# Tuning a minibinder against biphenyl 2,3-dioxygenase

The target is biphenyl 2,3-dioxygenase from Pseudomonadota.

Target sequence: MTAPTRLSHIVHRTNELKVMCDWYCAVLEAHVVFANDRIAFLTYDDEHHRIAFAATAEFAPRPTVPTVGFYHVAFTYETLGDLLDTYERLLAAGIRPWRTINHGPTMSFYYADPDGNDVELQVDRFKDPLDAQTWMHGTAFANNPIGIEVRPEDLRRRLEDGEPFDSIMVREDELAL

Starting binder: DFDDEFEEEQMLYEISKAASRAFAYKIFKNGNSPFGVDYEETRKELLEEFKKIFEKYKDRMDPELLELMEEMKEELEN

Predicted complex (target, then binder):
């Protein structure tokens, strides 16, 4: 039995090639590996591309009504500090999230890109995926599979005060059980 | 309330998107866009977008969010 080893890349259709490229370069600390007036390939690691854009037609605008389709893409940072450094850098540049939430398995900050696609920046609570799966089978997740809103500034303060990562990542509704 | 949480989330989403668009176009303010984008027309469109968000949600914005929206709008006016 053979499964894929990794997600290689995503590709967006867009009418706003440069706008989209610049936003993803800023948000992900990515760079252009190839571009012309119709397509662009970006990466932030050693892969030949992670994000691509195709401005290959005049596409219809995003629907304004609830529509089935791709919802969001998520990118994981190594540490809570990395996620908070990113949040603070983006906020200083005028880029702000629309949701900042502790899902339980992840601490997650959601952004809308210039075309309105959802981008999730996150850090994993558990090193071992089996621990995340065990947690998700517990009572807190059964009662609230969505999460608890957080304030990134509070997370930064707790981290600087020396609160351990494992303590900061505990969801408030676990404490009530 | 569920409807109140949905409306607040929609407001924050619209602000996040508008801020992302404003960021991208501000990068090109002092440099010419290689794609022929008219920065002044784009600035006017973004300003109208921010004004519409403000009018739609002004009664739901807390003071901190109101200040942020005014700062972003002011940057586009200059």

All structures and outcomes here are computational predictions, untested by experiment.

## Along helix 1 and into the loop

What does E9Q do in the binder's first helix?

Prediction: Modelled binding is essentially unchanged. Gln9 still rests against target Trp98 but loses the salt bridge Glu9 makes with target Arg99. That charge pair may be dispensable, though new contacts from the binder's loop could mask its loss. Glu9 stays.

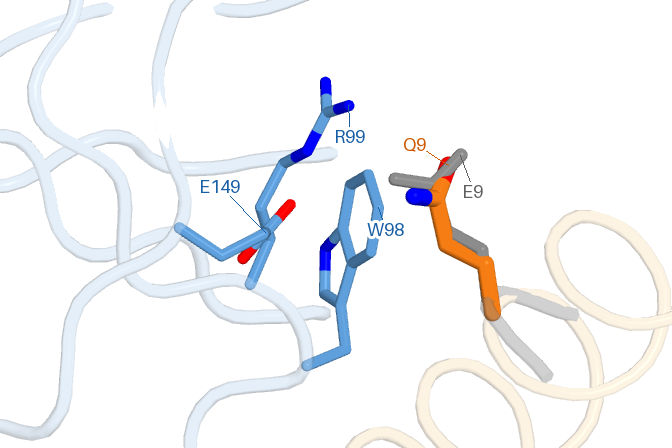
E9Q near target Trp98 and Arg99, with the old side chain gray, the new one orange and target residues blue. Each close-up shows one of several predicted models, with close polar atoms joined by dashes; the discussion ignores those that don't recur across predictions.

What about F28H, farther along the helix?

Prediction: The modelled interface improves. Binder Phe28 lies against target Lys18, whereas the smaller, more polar His28 makes no lasting contact, so the contacts do not explain the gain. This mutant becomes the working design, the base for further substitutions and comparisons.

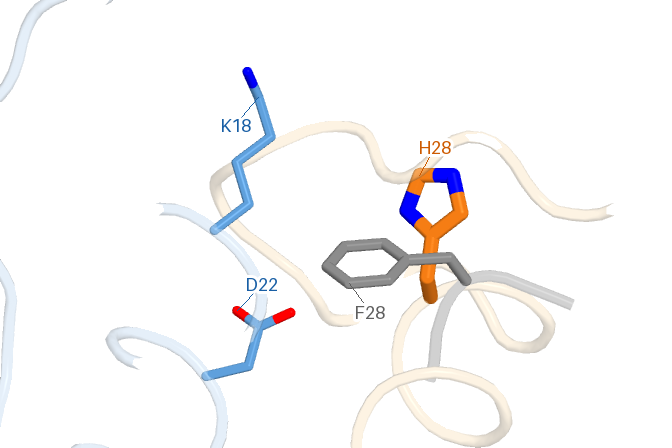
F28H beside target Lys18 and Asp22.

How does Y13R fare?

Prediction: It is computed to be neutral. Binder Tyr13 touches target Trp98, Ala112 and Gly116, and hydrogen bonds to the Gly116 backbone. Arginine keeps Trp98 and exchanges the rest for a salt bridge to target Asp118, apparently an even trade. Tyr13 remains.

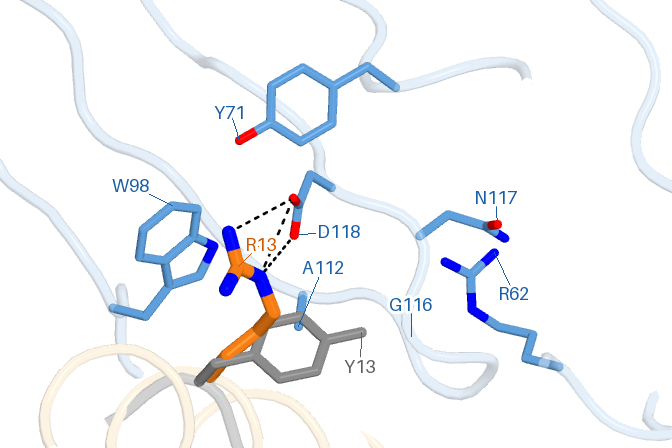
Y13R among target Trp98, Ala112, Gly116 and Asp118.

What happens when A24V joins the loop substitutions S33A and F35L?

Prediction: This mutant is a better predicted binder. The larger Val24 keeps contact with target Val19 and also reaches target Trp23, which binder Phe23 stops touching. The loop gives up Ser33's hydrogen bond to target Asp22 and all of Phe35's contacts, while binder Pro34 meets target Lys18. Fuller hydrophobic packing may help, but no substitution can be credited alone. All three enter the working design.

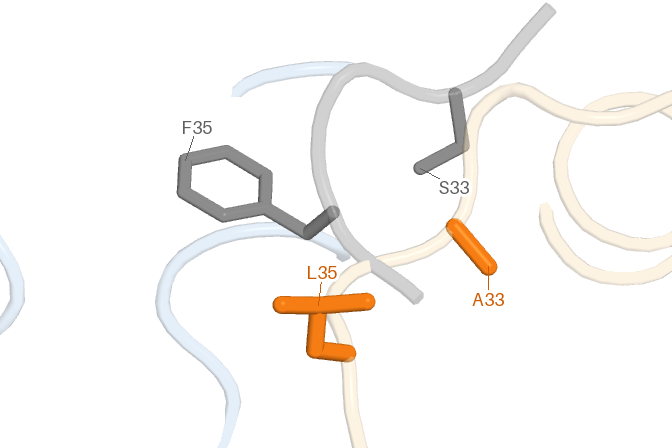
F35L and S33A, with the old binder superimposed on the new pose.

What follows from R21Y, H28W and L68E together?

Prediction: They are predicted to weaken binding and are dropped. In the working design, His28 now touches target Lys18 and Val19 and hydrogen bonds to Asp22, and tryptophan preserves all of this. Binder Tyr21 leaves target Pro114 for Glu16 and Val19, while binder Glu68 replaces packing against target Arg96 with a salt bridge. The contacts reveal no clear culprit.

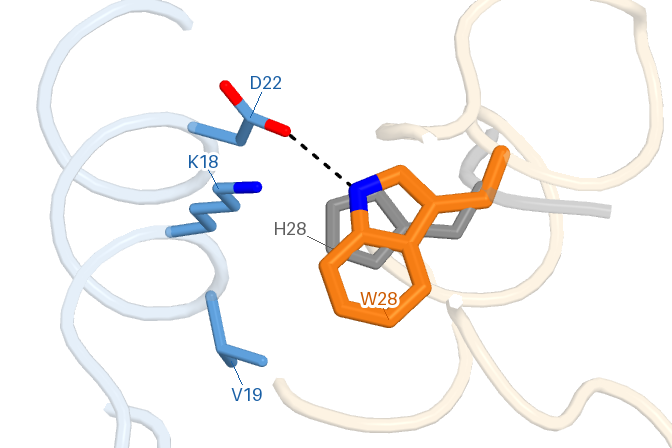
H28W with target Lys18, Val19 and Asp22.

And H28L on its own?

Prediction: The modelled interface deteriorates sharply. Leucine only grazes target Asp22, losing histidine's hydrogen bond and its contacts with target Lys18 and Val19. This partly charged patch seems to suit a ring that can donate a hydrogen bond. His28 stays.

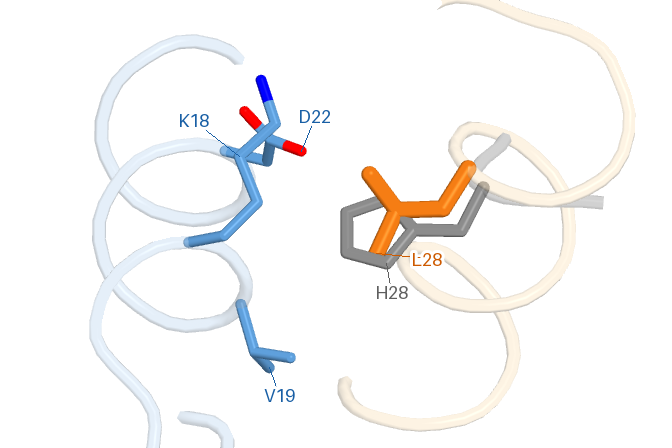
H28L with target Lys18, Val19 and Asp22.

## The middle of helix 1

Does K17N make a difference?

Prediction: Predicted binding is about the same. Binder Lys17 leans on target Gly116, while the shorter asparagine hydrogen bonds to the backbone of target Asp113 and Pro114. Those bonds may merely repay the cost of displacing water. Lys17 is retained.

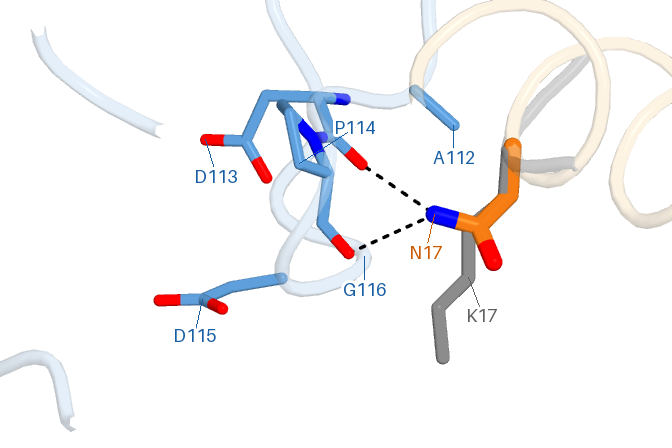
K17N beside target Asp113, Pro114 and Gly116.

How do R21Q, F23I and N32L work in combination?

Prediction: They are computed to be strongly unfavorable and are discarded. The mutant cannot be placed reliably, so its contacts are unknown. In the working design, Arg21 touches target Pro114, Phe23 covers target Ala26, Ala93 and Ile95, and Asn32 is peripheral. Removing the ring from that nonpolar patch is one possible cause.

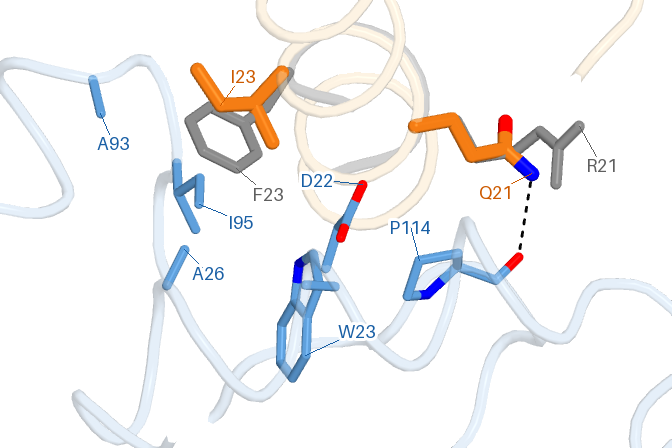
F23I and R21Q with target Ala26, Ala93, Ile95 and Pro114.

What about A19M, F23H and M69L?

Prediction: This is a far poorer predicted binder. Its His23 hydrogen bonds to the backbone of target Ala93 but loses target Ala26. Binder Met19 reaches target Gly94, position 69 remains out of contact, and binder His28 and Pro34 slip off target Lys18. A polar ring may suit the nonpolar patch poorly, although its effect is not isolated. None is kept.

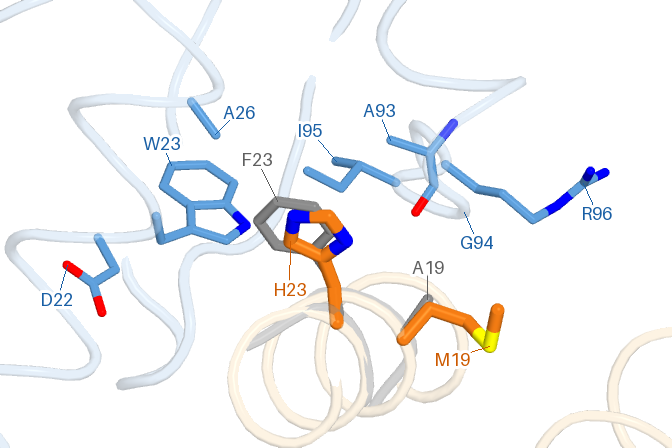
F23H and A19M near target Ala26, Ala93, Gly94 and Ile95.

What comes of S20F, F23Y and L68V?

Prediction: Predicted binding is greatly reduced, and no dependable bound arrangement emerges. Binder Ser20 normally fits against target Trp23 and Pro114, hydrogen bonding to Trp23 and the Ala112 backbone. Phenylalanine cannot replace a hydroxyl's bonds and probably crowds the site, though the other substitutions may contribute. The working design stands.

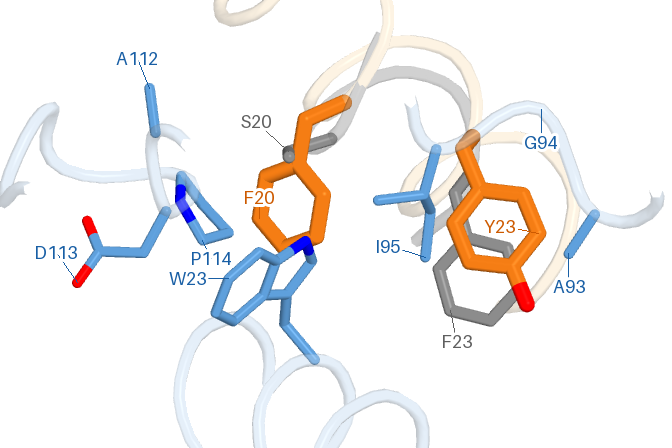
S20F and F23Y overlaid on the earlier design's pose, with target Trp23, Ile95 and Ala112.

## Helix 3 and the surface around target Arg96

What does L68F do in helix 3?

Prediction: It is predicted to strengthen binding. Phe68 keeps leucine's contact with target Arg96 and extends to target Gly94, while binder Glu64 gains a salt bridge to Arg96. A broad, flat ring plausibly covers this target loop better. L68F joins the working design.

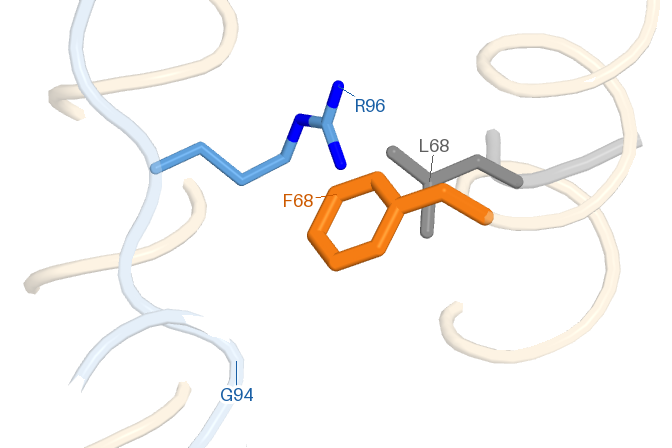
L68F beside target Gly94 and Arg96.

How does S16I fare, back on helix 1?

Prediction: It is computed to be highly unfavorable, leaving the binder's placement uncertain. Binder Ser16 sits against target Trp98 and hydrogen bonds to the backbone of target Arg96 and Ala112. Isoleucine adds branched bulk and removes the hydroxyl, either of which could disrupt such a close fit. Ser16 stays.

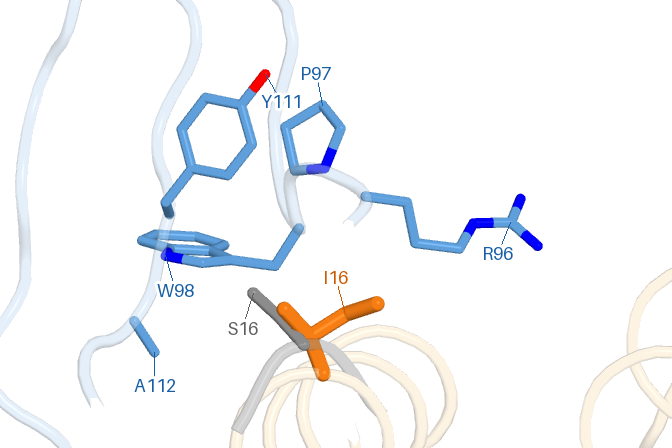
S16I with target Arg96, Trp98 and Ala112.

## Helix 1 around the target's tryptophans

What does F23Y do alone?

Prediction: The modelled interface holds steady. Tyrosine covers target Ala26, Ala93 and Ile95 just as phenylalanine does. This suggests that the earlier mutant containing F23Y suffers from S20F, L68V or the combination. Phe23 remains.

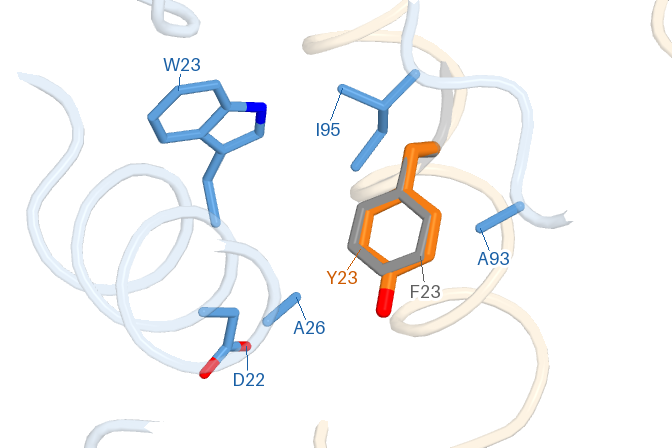
F23Y against target Ala26, Ala93 and Ile95.

How does Y13R behave in the current working design?

Prediction: Once again, predicted binding is unchanged. Arg13 keeps target Trp98, pairs with target Asp118 and hydrogen bonds to target Tyr71. The Ala112 and Gly116 contacts disappear, as does binder Glu64's salt bridge, perhaps cancelling the gains. Tyr13 stays.

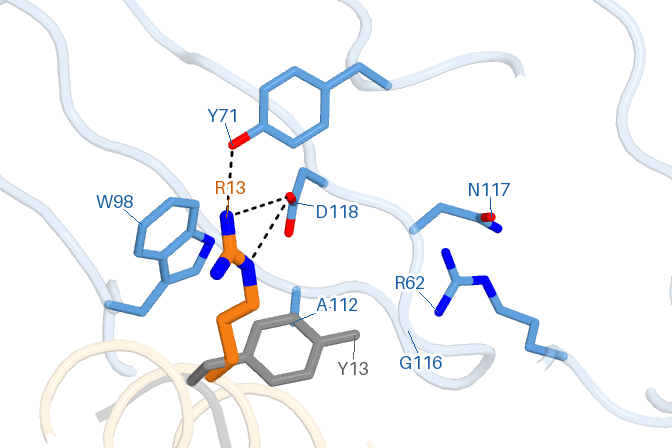
Y13R with target Tyr71, Trp98 and Asp118.

What if L12K introduces a charge next door?

Prediction: The mutant is a comparable predicted binder and is not adopted. Lysine maintains leucine's contact with target Trp98 and adds a salt bridge to target Glu149. Meanwhile binder Glu64 loses its own bridge and approaches the like-charged target Glu153, which may offset any benefit.

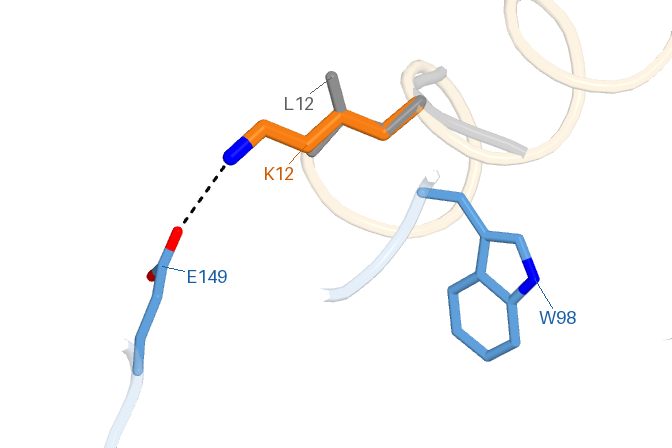
L12K near target Trp98 and Glu149.

What does the extra carbon of V24I do?

Prediction: Its computed effect is negligible. Ile24 still touches target Val19 and Trp23 and adds target Asp22, but binder Ile27 loses that same residue. Contact seems merely redistributed, and Val24 remains.

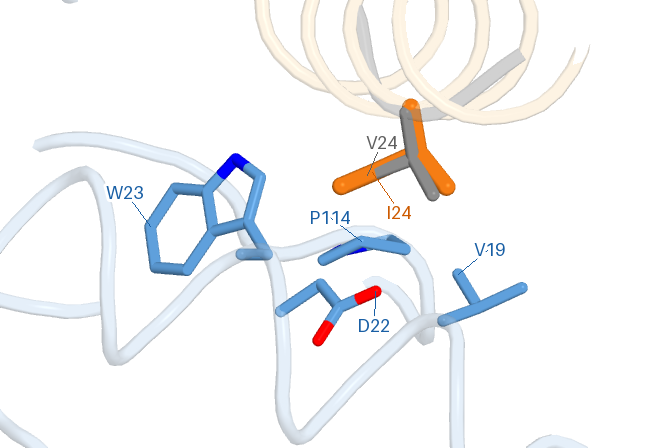
V24I beside target Val19, Asp22 and Trp23.

What results from Y13M, K17M and P34N?

Prediction: The modelled interface deteriorates markedly. Binder Met13 retains only target Trp98, losing Ala112 and the backbone hydrogen bond to Gly116. Binder Met17 adds target Asp115, Asn34 lets go of target Lys18, and binder Glu64 switches from target Arg96 to Arg151. Unlike arginine, methionine at position 13 offers no replacement polar bond, which may explain part of the loss. All three are rejected.

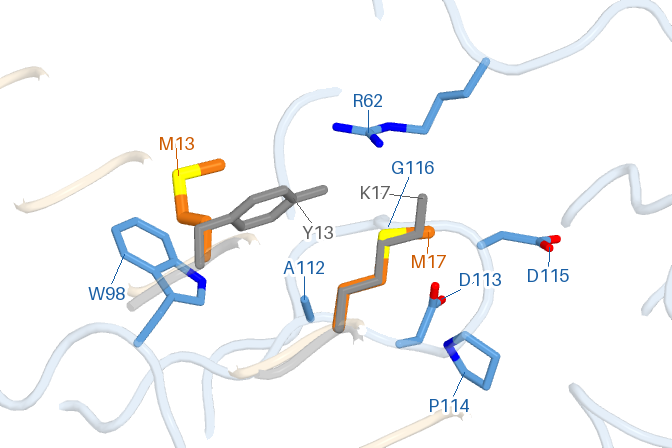
K17M and Y13M with target Trp98, Ala112, Asp115 and Gly116.

## The whole interface

The best design carries A24V, F28H, S33A, F35L and L68F, and is a far better predicted binder than the starting one, with a confidently modelled interface.

Final binder: DFDDEFEEEQMLYEISKAASRAFVYKIHKNGNAPLGVDYEETRKELLEEFKKIFEKYKDRMDPELLEFMEEMKEELEN

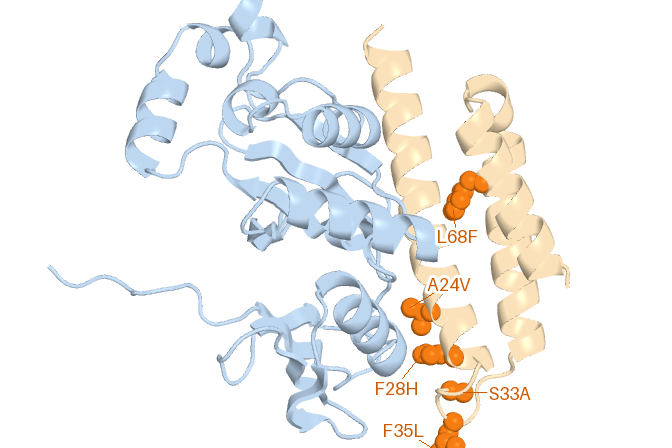
The final complex, with the target pale blue, the binder pale orange and side chains that differ from the start as orange spheres.

What does this target want? The predictions favor a helix with small hydrogen-bonding side chains where it meets the target backbone: Ser16 and, on less direct evidence, Ser20. They favor phenylalanine or tyrosine at binder position 23 over target Ala26, Ala93 and Ile95, and valine or isoleucine at 24 against target Val19 and Trp23. At the edges, they prefer binder His28 beside target Asp22 and binder Phe68 over target Gly94 and Arg96.

Binder position 13 accepts tyrosine or arginine, both of which touch target Trp98 while making a polar bond. Positions 9, 12 and 17 tolerate the polar alternatives tried, but extra salt bridges or hydrogen bonds there bring no predicted gain. The predictions argue against isoleucine at 16 and leucine at 28 and, from combined substitutions only, against bulk at 20 or a smaller side chain at 23.